Engineer: An arginine stands out after a run of tiny glycines and alanines on our target, rice non-specific lipid-transfer protein 2. The binder is an antibody Fv, numbered sequentially along each chain.

Target: AGCNAGQLTVCTGAIAGGARPTAACCSSLRAQQGCFCQFAKDPRYGRYVNSPNARKAVSSCGIALPTCH

Starting design: VH: EVQLVESGGGLVQPGGSLRLSCAASGFTFSEYQMNWVRQAPGKGLEWVGEIKSDFGGGTTHYAESVKGRFTISRDDSKNSLYLQMNSLKTEDTAVYYCARTYLDDGDGDSYGLGLDPWGQGTTVTVSS VL: DIVMTQTPLSLSVTPGQPASISCKSSQSIELFDEVTFLNWVLQKPGQSPQRLIYEVSKRASGVPDRFSGSGSGTDFTLKISRVEAEDVGVYYCMQSLDLPTFGQGTKLEIK

Here is the predicted structure of the unmutated complex.
């Protein structure tokens, strides 16, 4: 399936609020893993996806962050 | 019975310092971002600053009006939040509230990051 | 900073009549096209603030259903279908997407 930023809604506390991601959040991040660079480029929410909060959340879920070009 | 109780307010001269405390109970304090919000006499609410949870590294952010003068800290072993206020000005006169950033871990229905609960407030008066 | 603007700043209402408060944000407070970070906070006379509405339209626990929130984009509204004496106080809108900011407050009085 394609990239769907709406699937990251369950991660709002982690990405916007800096909280520990829930299991549901980690599952959603894993499912959208291939889409991170597309999300990071989107002016609507790139600053949140690129943020230290988001980086910590992804990392704590055991997901490697891609280098975006 | 989530509760937040502020203390440490008082009268202080301009240029002085004061340290406020907020005692938390009824929730796992270390997992929550905490906030200070103030209200000058007869005025509205003004956010002062935040401190992230242990997971968030305890990182702080401040309103421009207090940056460089106020320091937020926490002691998770004592379930306590602190506000160190230095170089106080008369415009810092206010009731100071602590407030918790709400997280919805249970039902999956709330992601809005509102402030709940609020403490009862403690009054700081900066006057000659 | 995201500026939150409330109108009116003061409202005097006959008991049993409706009340409506407007809140406008200086920019979108939505994330992931799904969550809008608009909150309403009530401060009753002599009391600390309390959460009333979150995510535009969701009532906090214990809030009567005569309170309703609505809106999208940058324009939001709090409505009280029938004002009661215990509803007096100051109502603030607040955004929580970025560093929190509050509207100026709307004082609701009974006339």
């Amino acid at each position: 399936a394609g990239c769907n930023a709406g699937q990251l809604t369950v991660c709002t506390g982690a990405i916007a609020g800096g909280a520990r991601p829930t299991a549901a959040c980690c599952s959603s991040l894993r499912a959208q893993q291939g889409c991170f660079c597309q999300f990071a480029k989107d002016p609507r929410y790139g600053r949140y996806v690129n943020s230290p909060n988001a980086r910590k959340a992804v990392s704590s879920c055991g997901i490697a962050l891609p280098t975006c070009h | 019975e989530v509760q937040l109780v502020e203390s440490g307010g008082g009268l202080v001269q301009p240029g002085g310092s004061l340290r406020l405390s907020c005692a938390a109970s009824g929730f796992t304090f270390s997992e929550y971002q905490m906030n200070w919000v103030r209200q000058a006499p007869g005025k509205g609410l003004e956010w002062v600053g935040e401190i992230k949870s242990d997971f968030g590294g305890g990182t702080t952010h401040y309103a421009e009006s207090v940056k460089g003068r106020f320091t937020i800290s926490r002691d998770d072993s004592k379930n306590s939040l602190y506000l160190q206020m230095n170089s106080l000005k008369t415009e810092d006169t206010a009731v100071y509230y602590c407030a918790r950033t709400y997280l919805d871990d249970g039902d999956g229905d709330s992601y809005g990051l509102g402030l709940d609960p609020w403490g009862q407030g403690t009054t700081v008066t900066v006057s000659s | 900073d995201i500026v939150m603007t409330q109108t009116p700043l003061s409202l005097s209402v006959t008991p049993g009549q409706p009340a409506s408060i407007s809140c406008k944000s200086s920019q979108s407070i939505e994330l992931f096209d799904e969550v809008t970070f608009l909150n309403w906070v009530l401060q009753k006379p002599g009391q600390s603030p309390q959460r009333l509405i979150y995510e535009v339209s969701k009532r906090a626990s214990g809030v009567p259903d005569r309170f309703s929130g609505s809106g999208s984009g940058t324009d939001f509204t709090l409505k009280i279908s029938r004002v009661e004496a215990e509803d007096v106080g100051v109502y603030y809108c607040m955004q929580s997407l970025d560093l929190p900011t509050f509207g100026q407050g709307t004082k609701l009085e009974i006339k």

Analyst: All structures and binding outcomes here are computed, and none has been checked by experiment. The best design so far is the template, and only an improvement replaces it.

Engineer: Heavy-chain Gly108 has no lasting target contact. Which direction does binding move with G108S?

Analyst: Nowhere; the prediction stays flat, so glycine stays. Serine makes no lasting contact either, which probably explains it.

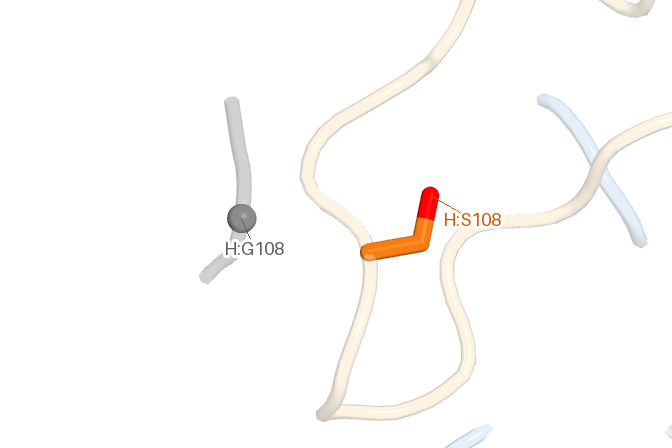
Heavy-chain G108S is overlaid on the new pose, old residue gray and new orange, with no target residue (otherwise blue) near enough to draw. The close-ups each come from a single predicted structure, whose polar contacts are dashed; the text counts only contacts that most of the models share.

Engineer: Take heavy-chain K52S/Y111S/L113H with light-chain E34N. Lys52 grazes the target, Tyr111 lies against target Thr9, Val10 and Thr12, Leu113 against Ala16 and Gly17, and Glu34 against Gly6 and Thr9. Claim: variant and template bind about equally. True or false?

Analyst: False; predicted binding is far worse, with no reliable pose. Losing hydrophobic cover may matter, but no mutation is isolated.

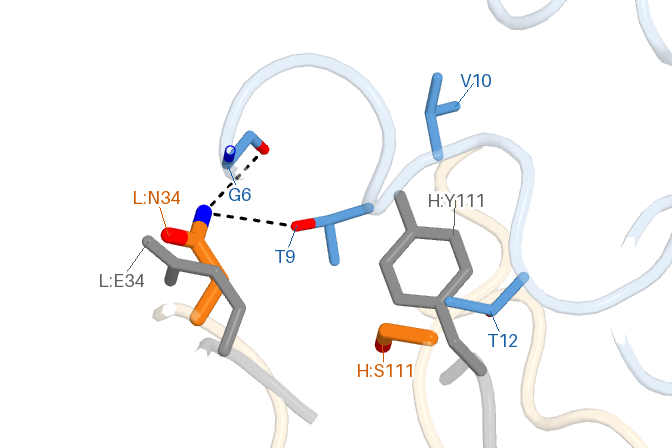
Light-chain E34N and heavy-chain Y111S appear with target Gly6, Thr9, Val10 and Thr12.

Engineer: Heavy-chain Leu113 covers target Ala16 and Gly17. What does L113Y do to affinity?

Analyst: Lowers it, in the model. Tyrosine adds target Thr12, but heavy-chain Glu31 loses its salt bridge to target Arg20, and heavy-chain Leu103 leaves target Ala19. The larger ring may shift the antibody.

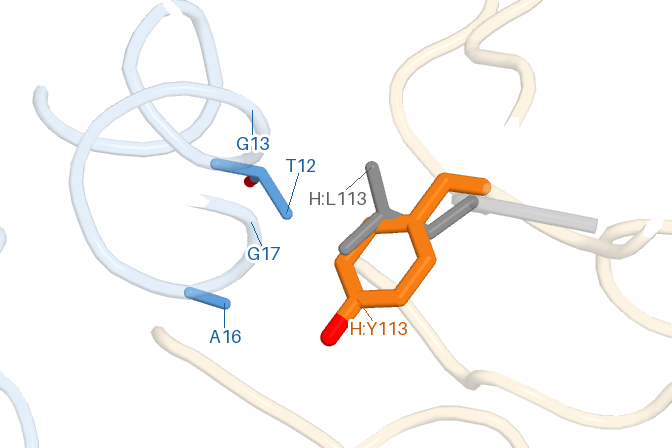
Heavy-chain L113Y appears with target Thr12, Gly13, Ala16 and Gly17.

Engineer: Heavy-chain Phe55 contacts target Ala19, Arg20, Pro21, Lys56 and Ser60, while heavy-chain Asp105 holds nothing steadily. Light-chain Phe32 meets target Ala5, Leu8, Ile15 and Tyr45, and light-chain Phe37 meets Thr12. So if I introduce heavy-chain F55W/D105H with light-chain F32Q/F37T, does binding go down?

Analyst: Yes, predicted binding drops sharply, and no dependable pose emerges. Replacing these phenylalanines together plausibly disrupts packing from both chains.

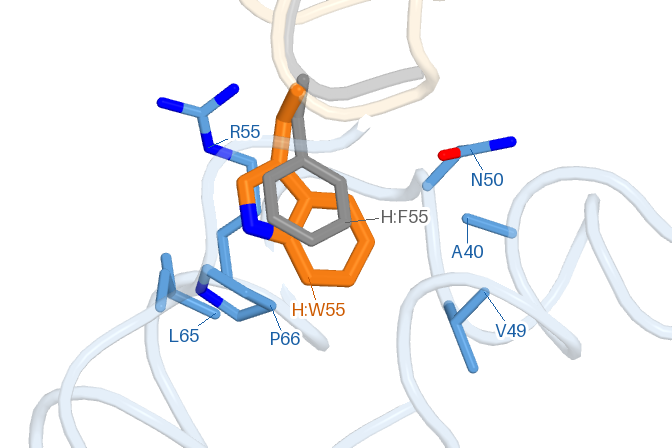
Heavy-chain F55W is overlaid on the new pose near target Ala40, Val49, Asn50 and Arg55.

Engineer: Heavy-chain Gln33 only brushes target Gly17. Might Q33K be expected to bind more poorly?

Analyst: No; it should bind better, and becomes the template. Lysine still only brushes Gly17, but heavy-chain Lys52 gains a hydrogen bond to target Asn53, so the benefit may be indirect.

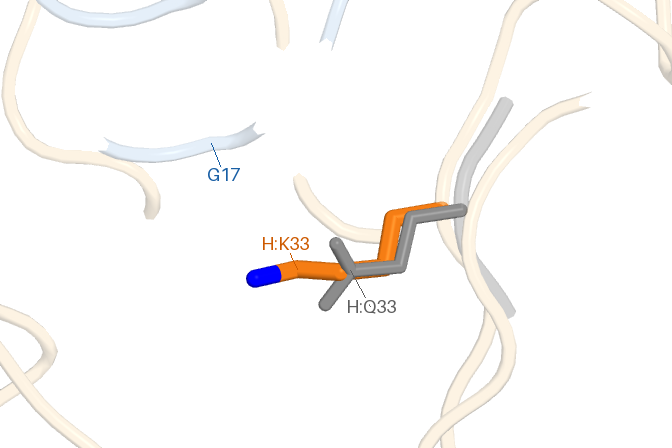
Heavy-chain Q33K appears beside target Gly17.

Engineer: Consider heavy-chain K33Y/L113F with light-chain F32M/V35Q. Lys33 and Leu113 sit by target Gly17, Phe32 covers the target's Leu8 and Ile15 patch, and Val35 meets target Thr9. Is my colleague right that this binds more poorly?

Analyst: Yes, far more poorly by prediction. The pose is too uncertain for contacts to explain why.

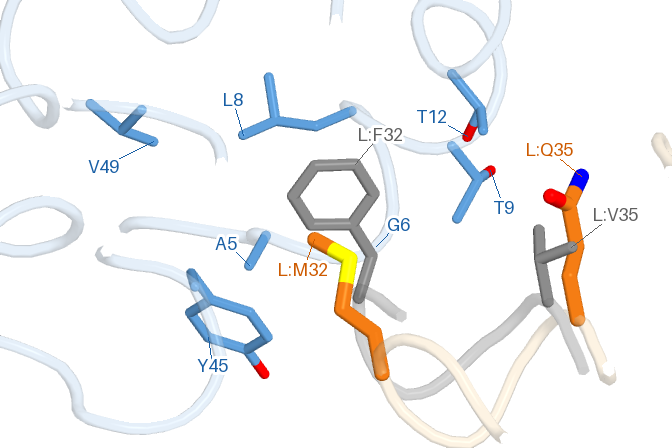
Light-chain F32M/V35Q appears with target Ala5, Leu8, Thr9 and Tyr45.

Engineer: Heavy-chain Lys52 bonds to target Asn53, and heavy-chain Leu103 touches Ala19. Light-chain Glu34 meets target Gly6 and Thr9, and light-chain Asp98 pairs with Arg47. Which way does binding move with heavy-chain K52G/L103F plus light-chain E34G/D98Y?

Analyst: Steeply downward, as modelled. Phe103 keeps target Ala19, but both glycines lose contact, and Tyr98 rests on target Arg47 and Tyr48 without a charge to pair. New bonds to the target backbone elsewhere apparently cannot compensate.

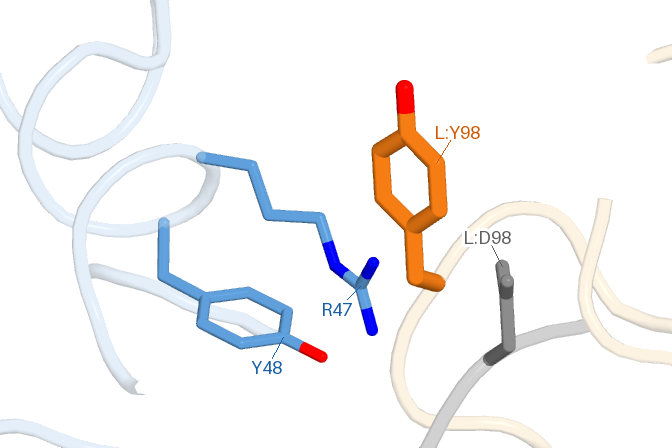
Light-chain D98Y appears with target Arg47 and Tyr48.

Engineer: Heavy-chain Gly56 just grazes target Gly18. Claim: G56Y and the template bind about equally. True or false?

Analyst: False; the variant is predicted to bind far worse. Tyrosine hydrogen-bonds to the backbone of target Ala14 and Ala19 and nestles against Gly18, Asn53, Lys56 and Ala57. However, heavy-chain Lys52 loses its bond to target Asn53, and heavy-chain Glu31 its salt bridge. These neighbours may accommodate the ring poorly.

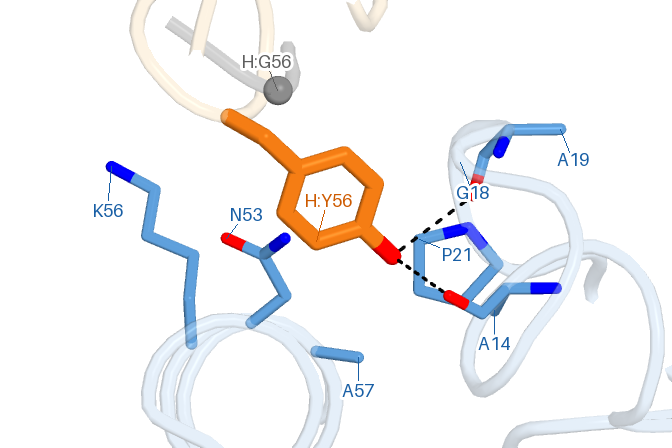
Heavy-chain G56Y appears with target Ala14, Ala19, Asn53 and Lys56.

Engineer: Heavy-chain Lys52 bonds to target Asn53, heavy-chain Ser53 and Gly56 skim target Gly18, and light-chain Asp33 pairs with target Arg44. What does heavy-chain K52D/S53N/G56Y with light-chain D33V do to affinity?

Analyst: Raises it, by prediction, making this the template. Asp52 hydrogen-bonds to target Asn53, heavy-chain Asn53 to the target's Gly18 backbone, and Tyr56 to its Ala14 and Ala19 backbone. The salt bridges to target Arg44 and Arg20 disappear. Shorter Asp52 may leave room for the ring, though these mutations share the credit.

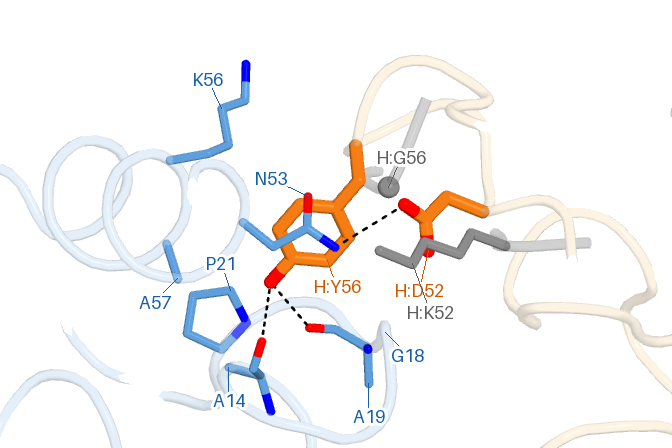
Heavy-chain K52D/G56Y appears with target Ala14, Gly18, Ala19 and Asn53.

Engineer: Heavy-chain Tyr56 now holds that backbone, Lys33 skims target Gly17, and Tyr111 covers target Thr9, Val10 and Thr12. Light-chain Val33 grazes target Arg44 and Tyr45. So if I introduce heavy-chain K33I/Y56G/Y111G with light-chain V33D, does binding go down?

Analyst: Yes, computed binding falls steeply, leaving no credible pose. Removing both tyrosines probably strips away too much packing surface.

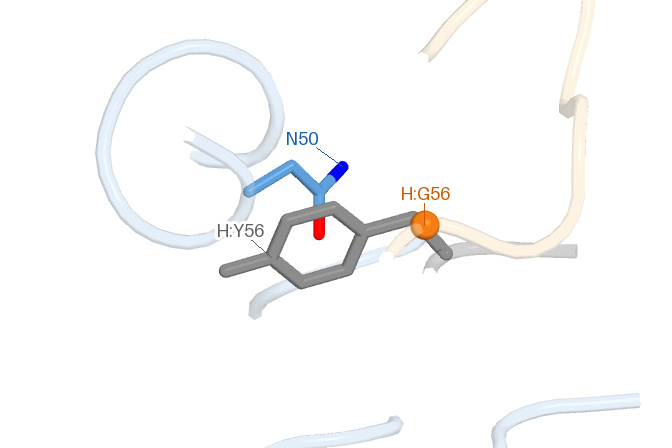
Heavy-chain Y56G is overlaid on the new pose near target Asn50.

Engineer: Heavy-chain Glu31 skims target Gly18, and heavy-chain Leu103 meets Gly13. Light-chain Phe37 covers target Thr12 and Ala16, while light-chain Leu99 has no stable contact. Might heavy-chain E31D/L103A with light-chain F37L/L99Y bind more poorly?

Analyst: No; better binding is expected, and it becomes the template. Asp31 and Ala103 only graze the target, Leu37 keeps target Thr12, and Tyr99 holds nothing steadily. Light-chain Leu31 also reaches Thr12. Smaller side chains may ease the fit, but the contacts offer no clear explanation.

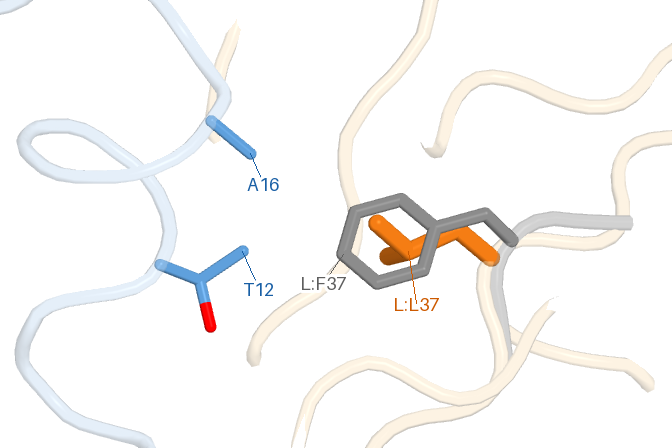
Light-chain F37L appears with target Thr12 and Ala16.

Engineer: Heavy-chain Tyr56 bonds to target Ala14 and Ala19 and leans on the helix carrying target Lys56. My colleague thinks Y56V binds more poorly. Is that true?

Analyst: Yes, a large loss is predicted. Valine retains only target Gly18, and heavy-chain Asp52 loses its hydrogen bond. Valine has neither the reach nor the hydroxyl, which likely explains the drop.

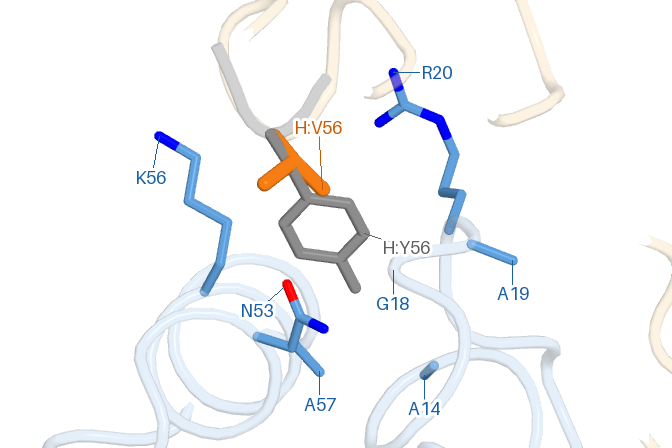
Heavy-chain Y56V appears with target Ala14, Gly18, Ala19 and Asn53.

Engineer: In the heavy chain, Asp31 skims target Gly18, Asp52 bonds to target Asn53, Phe55 covers target Arg20, Pro21, Lys56 and Ser60, and Thr101 meets target Gly17. Which direction does binding move with D31E/D52K/F55W/T101L?

Analyst: Far downward, in the prediction. Trp55 and Leu101 keep the same partners and Glu31 stays marginal, but Lys52 makes no hydrogen bond, and light-chain Asp98 loses its salt bridge. Lys52 again seems a poor neighbour for Tyr56, although it isn't isolated here.

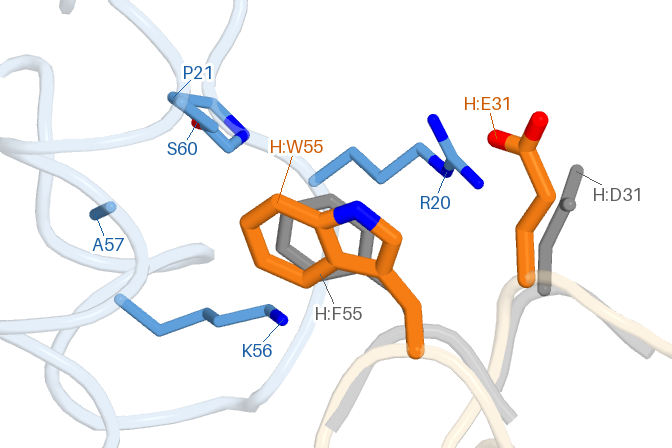
Heavy-chain D31E/F55W appears with target Arg20, Pro21, Lys56 and Ser60.

Engineer: Take heavy-chain Y56V/T101S/A103S with light-chain F32V. Tyr56 holds the target backbone, Thr101 meets target Gly17, Ala103 skims target Gly13, and Phe32 covers target Ala5, Leu8, Thr9 and Ile15. Claim: binding matches the template's. True or false?

Analyst: False; modelled binding is far worse, without a trustworthy pose. Y56V is damaging alone, and shrinking Phe32 may compound that.

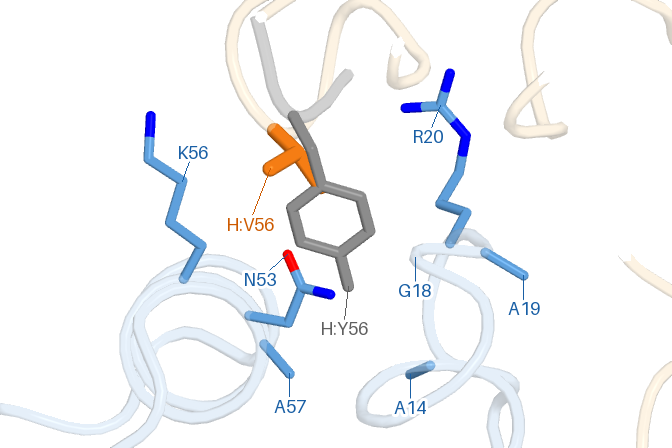
Heavy-chain Y56V is drawn with target Ala14, Ala19, Asn53 and Lys56.

Engineer: Heavy-chain Lys33 skims target Gly17, Asp52 bonds to target Asn53, and Phe55 spans target Pro21 and Lys56. Light-chain Glu30 grazes target Arg44. What does heavy-chain K33N/D52Q/F55Y with light-chain E30K do to affinity?

Analyst: Lowers it greatly, as computed. Asn33, Gln52 and Tyr55 hydrogen-bond to the target's Gly17 backbone, Asn53 and Ser60 respectively. Yet Tyr55 leaves target Lys56, and Lys30 loses contact, perhaps repelled by target Arg44. Extra hydrogen bonds need not repay lost packing.

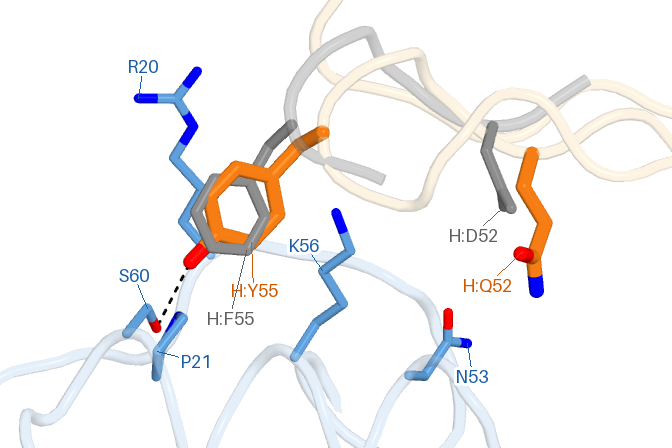
Heavy-chain D52Q/F55Y appears with target Arg20, Pro21, Asn53 and Ser60.

Engineer: Heavy-chain Asp52 bonds to target Asn53, and heavy-chain Tyr111 covers Thr9 and Val10. Light-chain Leu31 meets target Thr12 and Tyr48, and light-chain Phe32 the Leu8 patch. Might heavy-chain D52V/Y111V with light-chain L31I/F32Y bind more poorly?

Analyst: Yes, poorer binding is expected. Ile31 reaches target Ile15 and Ala16, and Tyr32 bonds to the target's Leu8 backbone. But Val52 loses the hydrogen bond, Val111 keeps only target Thr9, and light-chain Asp98 loses its salt bridge. Those losses probably outweigh the gains.

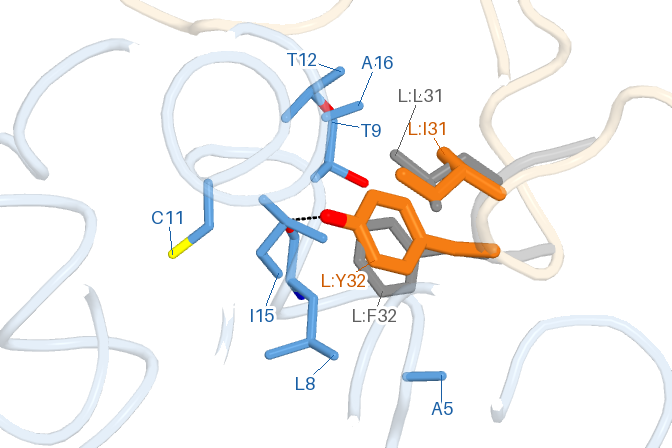
Light-chain L31I/F32Y appears with target Leu8, Thr12, Ile15 and Ala16.

Engineer: Heavy-chain Tyr32 has no persistent target contact. Is my colleague right that Y32H binds more poorly?

Analyst: No, predicted binding is comparable, and the template stays. Histidine also makes no lasting contact, presumably why little changes.

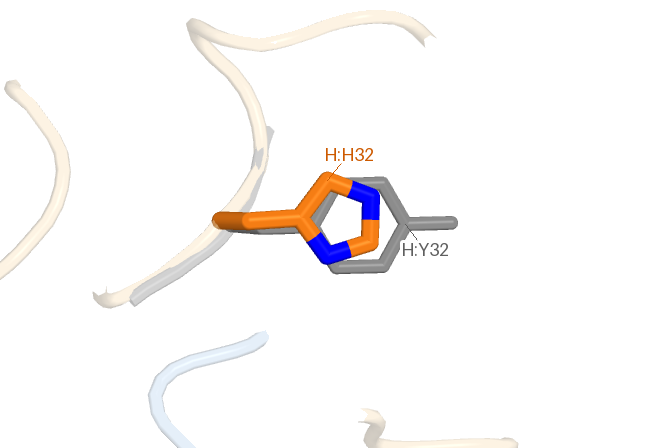
Heavy-chain Y32H is shown with no target residue near enough to draw.

Engineer: Which design comes out best?

Analyst: The one carrying heavy-chain E31D/Q33K/K52D/S53N/G56Y/L103A and light-chain D33V/F37L/L99Y, predicted to bind far better than the start.

Final design: VH: EVQLVESGGGLVQPGGSLRLSCAASGFTFSDYKMNWVRQAPGKGLEWVGEIDNDFYGGTTHYAESVKGRFTISRDDSKNSLYLQMNSLKTEDTAVYYCARTYADDGDGDSYGLGLDPWGQGTTVTVSS VL: DIVMTQTPLSLSVTPGQPASISCKSSQSIELFVEVTLLNWVLQKPGQSPQRLIYEVSKRASGVPDRFSGSGSGTDFTLKISRVEAEDVGVYYCMQSLDYPTFGQGTKLEIK

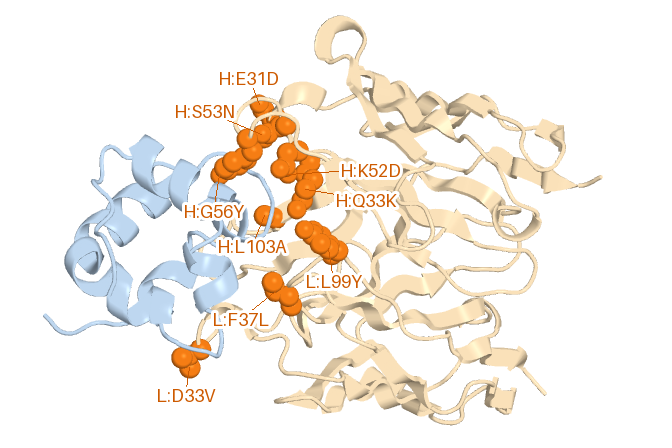
The final complex shows the target in pale blue and the binder in pale orange, with changed side chains as orange spheres.

Engineer: What does this target want from a binder?

Analyst: The predictions favor hydrogen bonds to the backbone left accessible by its alanines and glycines. Heavy-chain Tyr56 and Asn53 supply them, with short, polar Asp52 bonding to target Asn53. Treat these as a set, since the tyrosine fares badly when introduced alone.

Around them, the favored design keeps heavy-chain Phe55 on target Pro21 and Lys56, heavy-chain Tyr111 on Thr9 and Val10, and heavy-chain Leu113 on Ala16 and Gly17. Light-chain Phe32 covers the target's hydrophobic Leu8 and Ile15, light-chain Leu31 and Leu97 meet Tyr48, and acidic light-chain Asp98 pairs with Arg47. Support for most of these comes only from contacts or combined mutations.

The predictions discourage shrinking heavy-chain Tyr56, pairing it with Lys52, or enlarging heavy-chain Leu113 to tyrosine. They also caution against adding contacts at the cost of those nearby.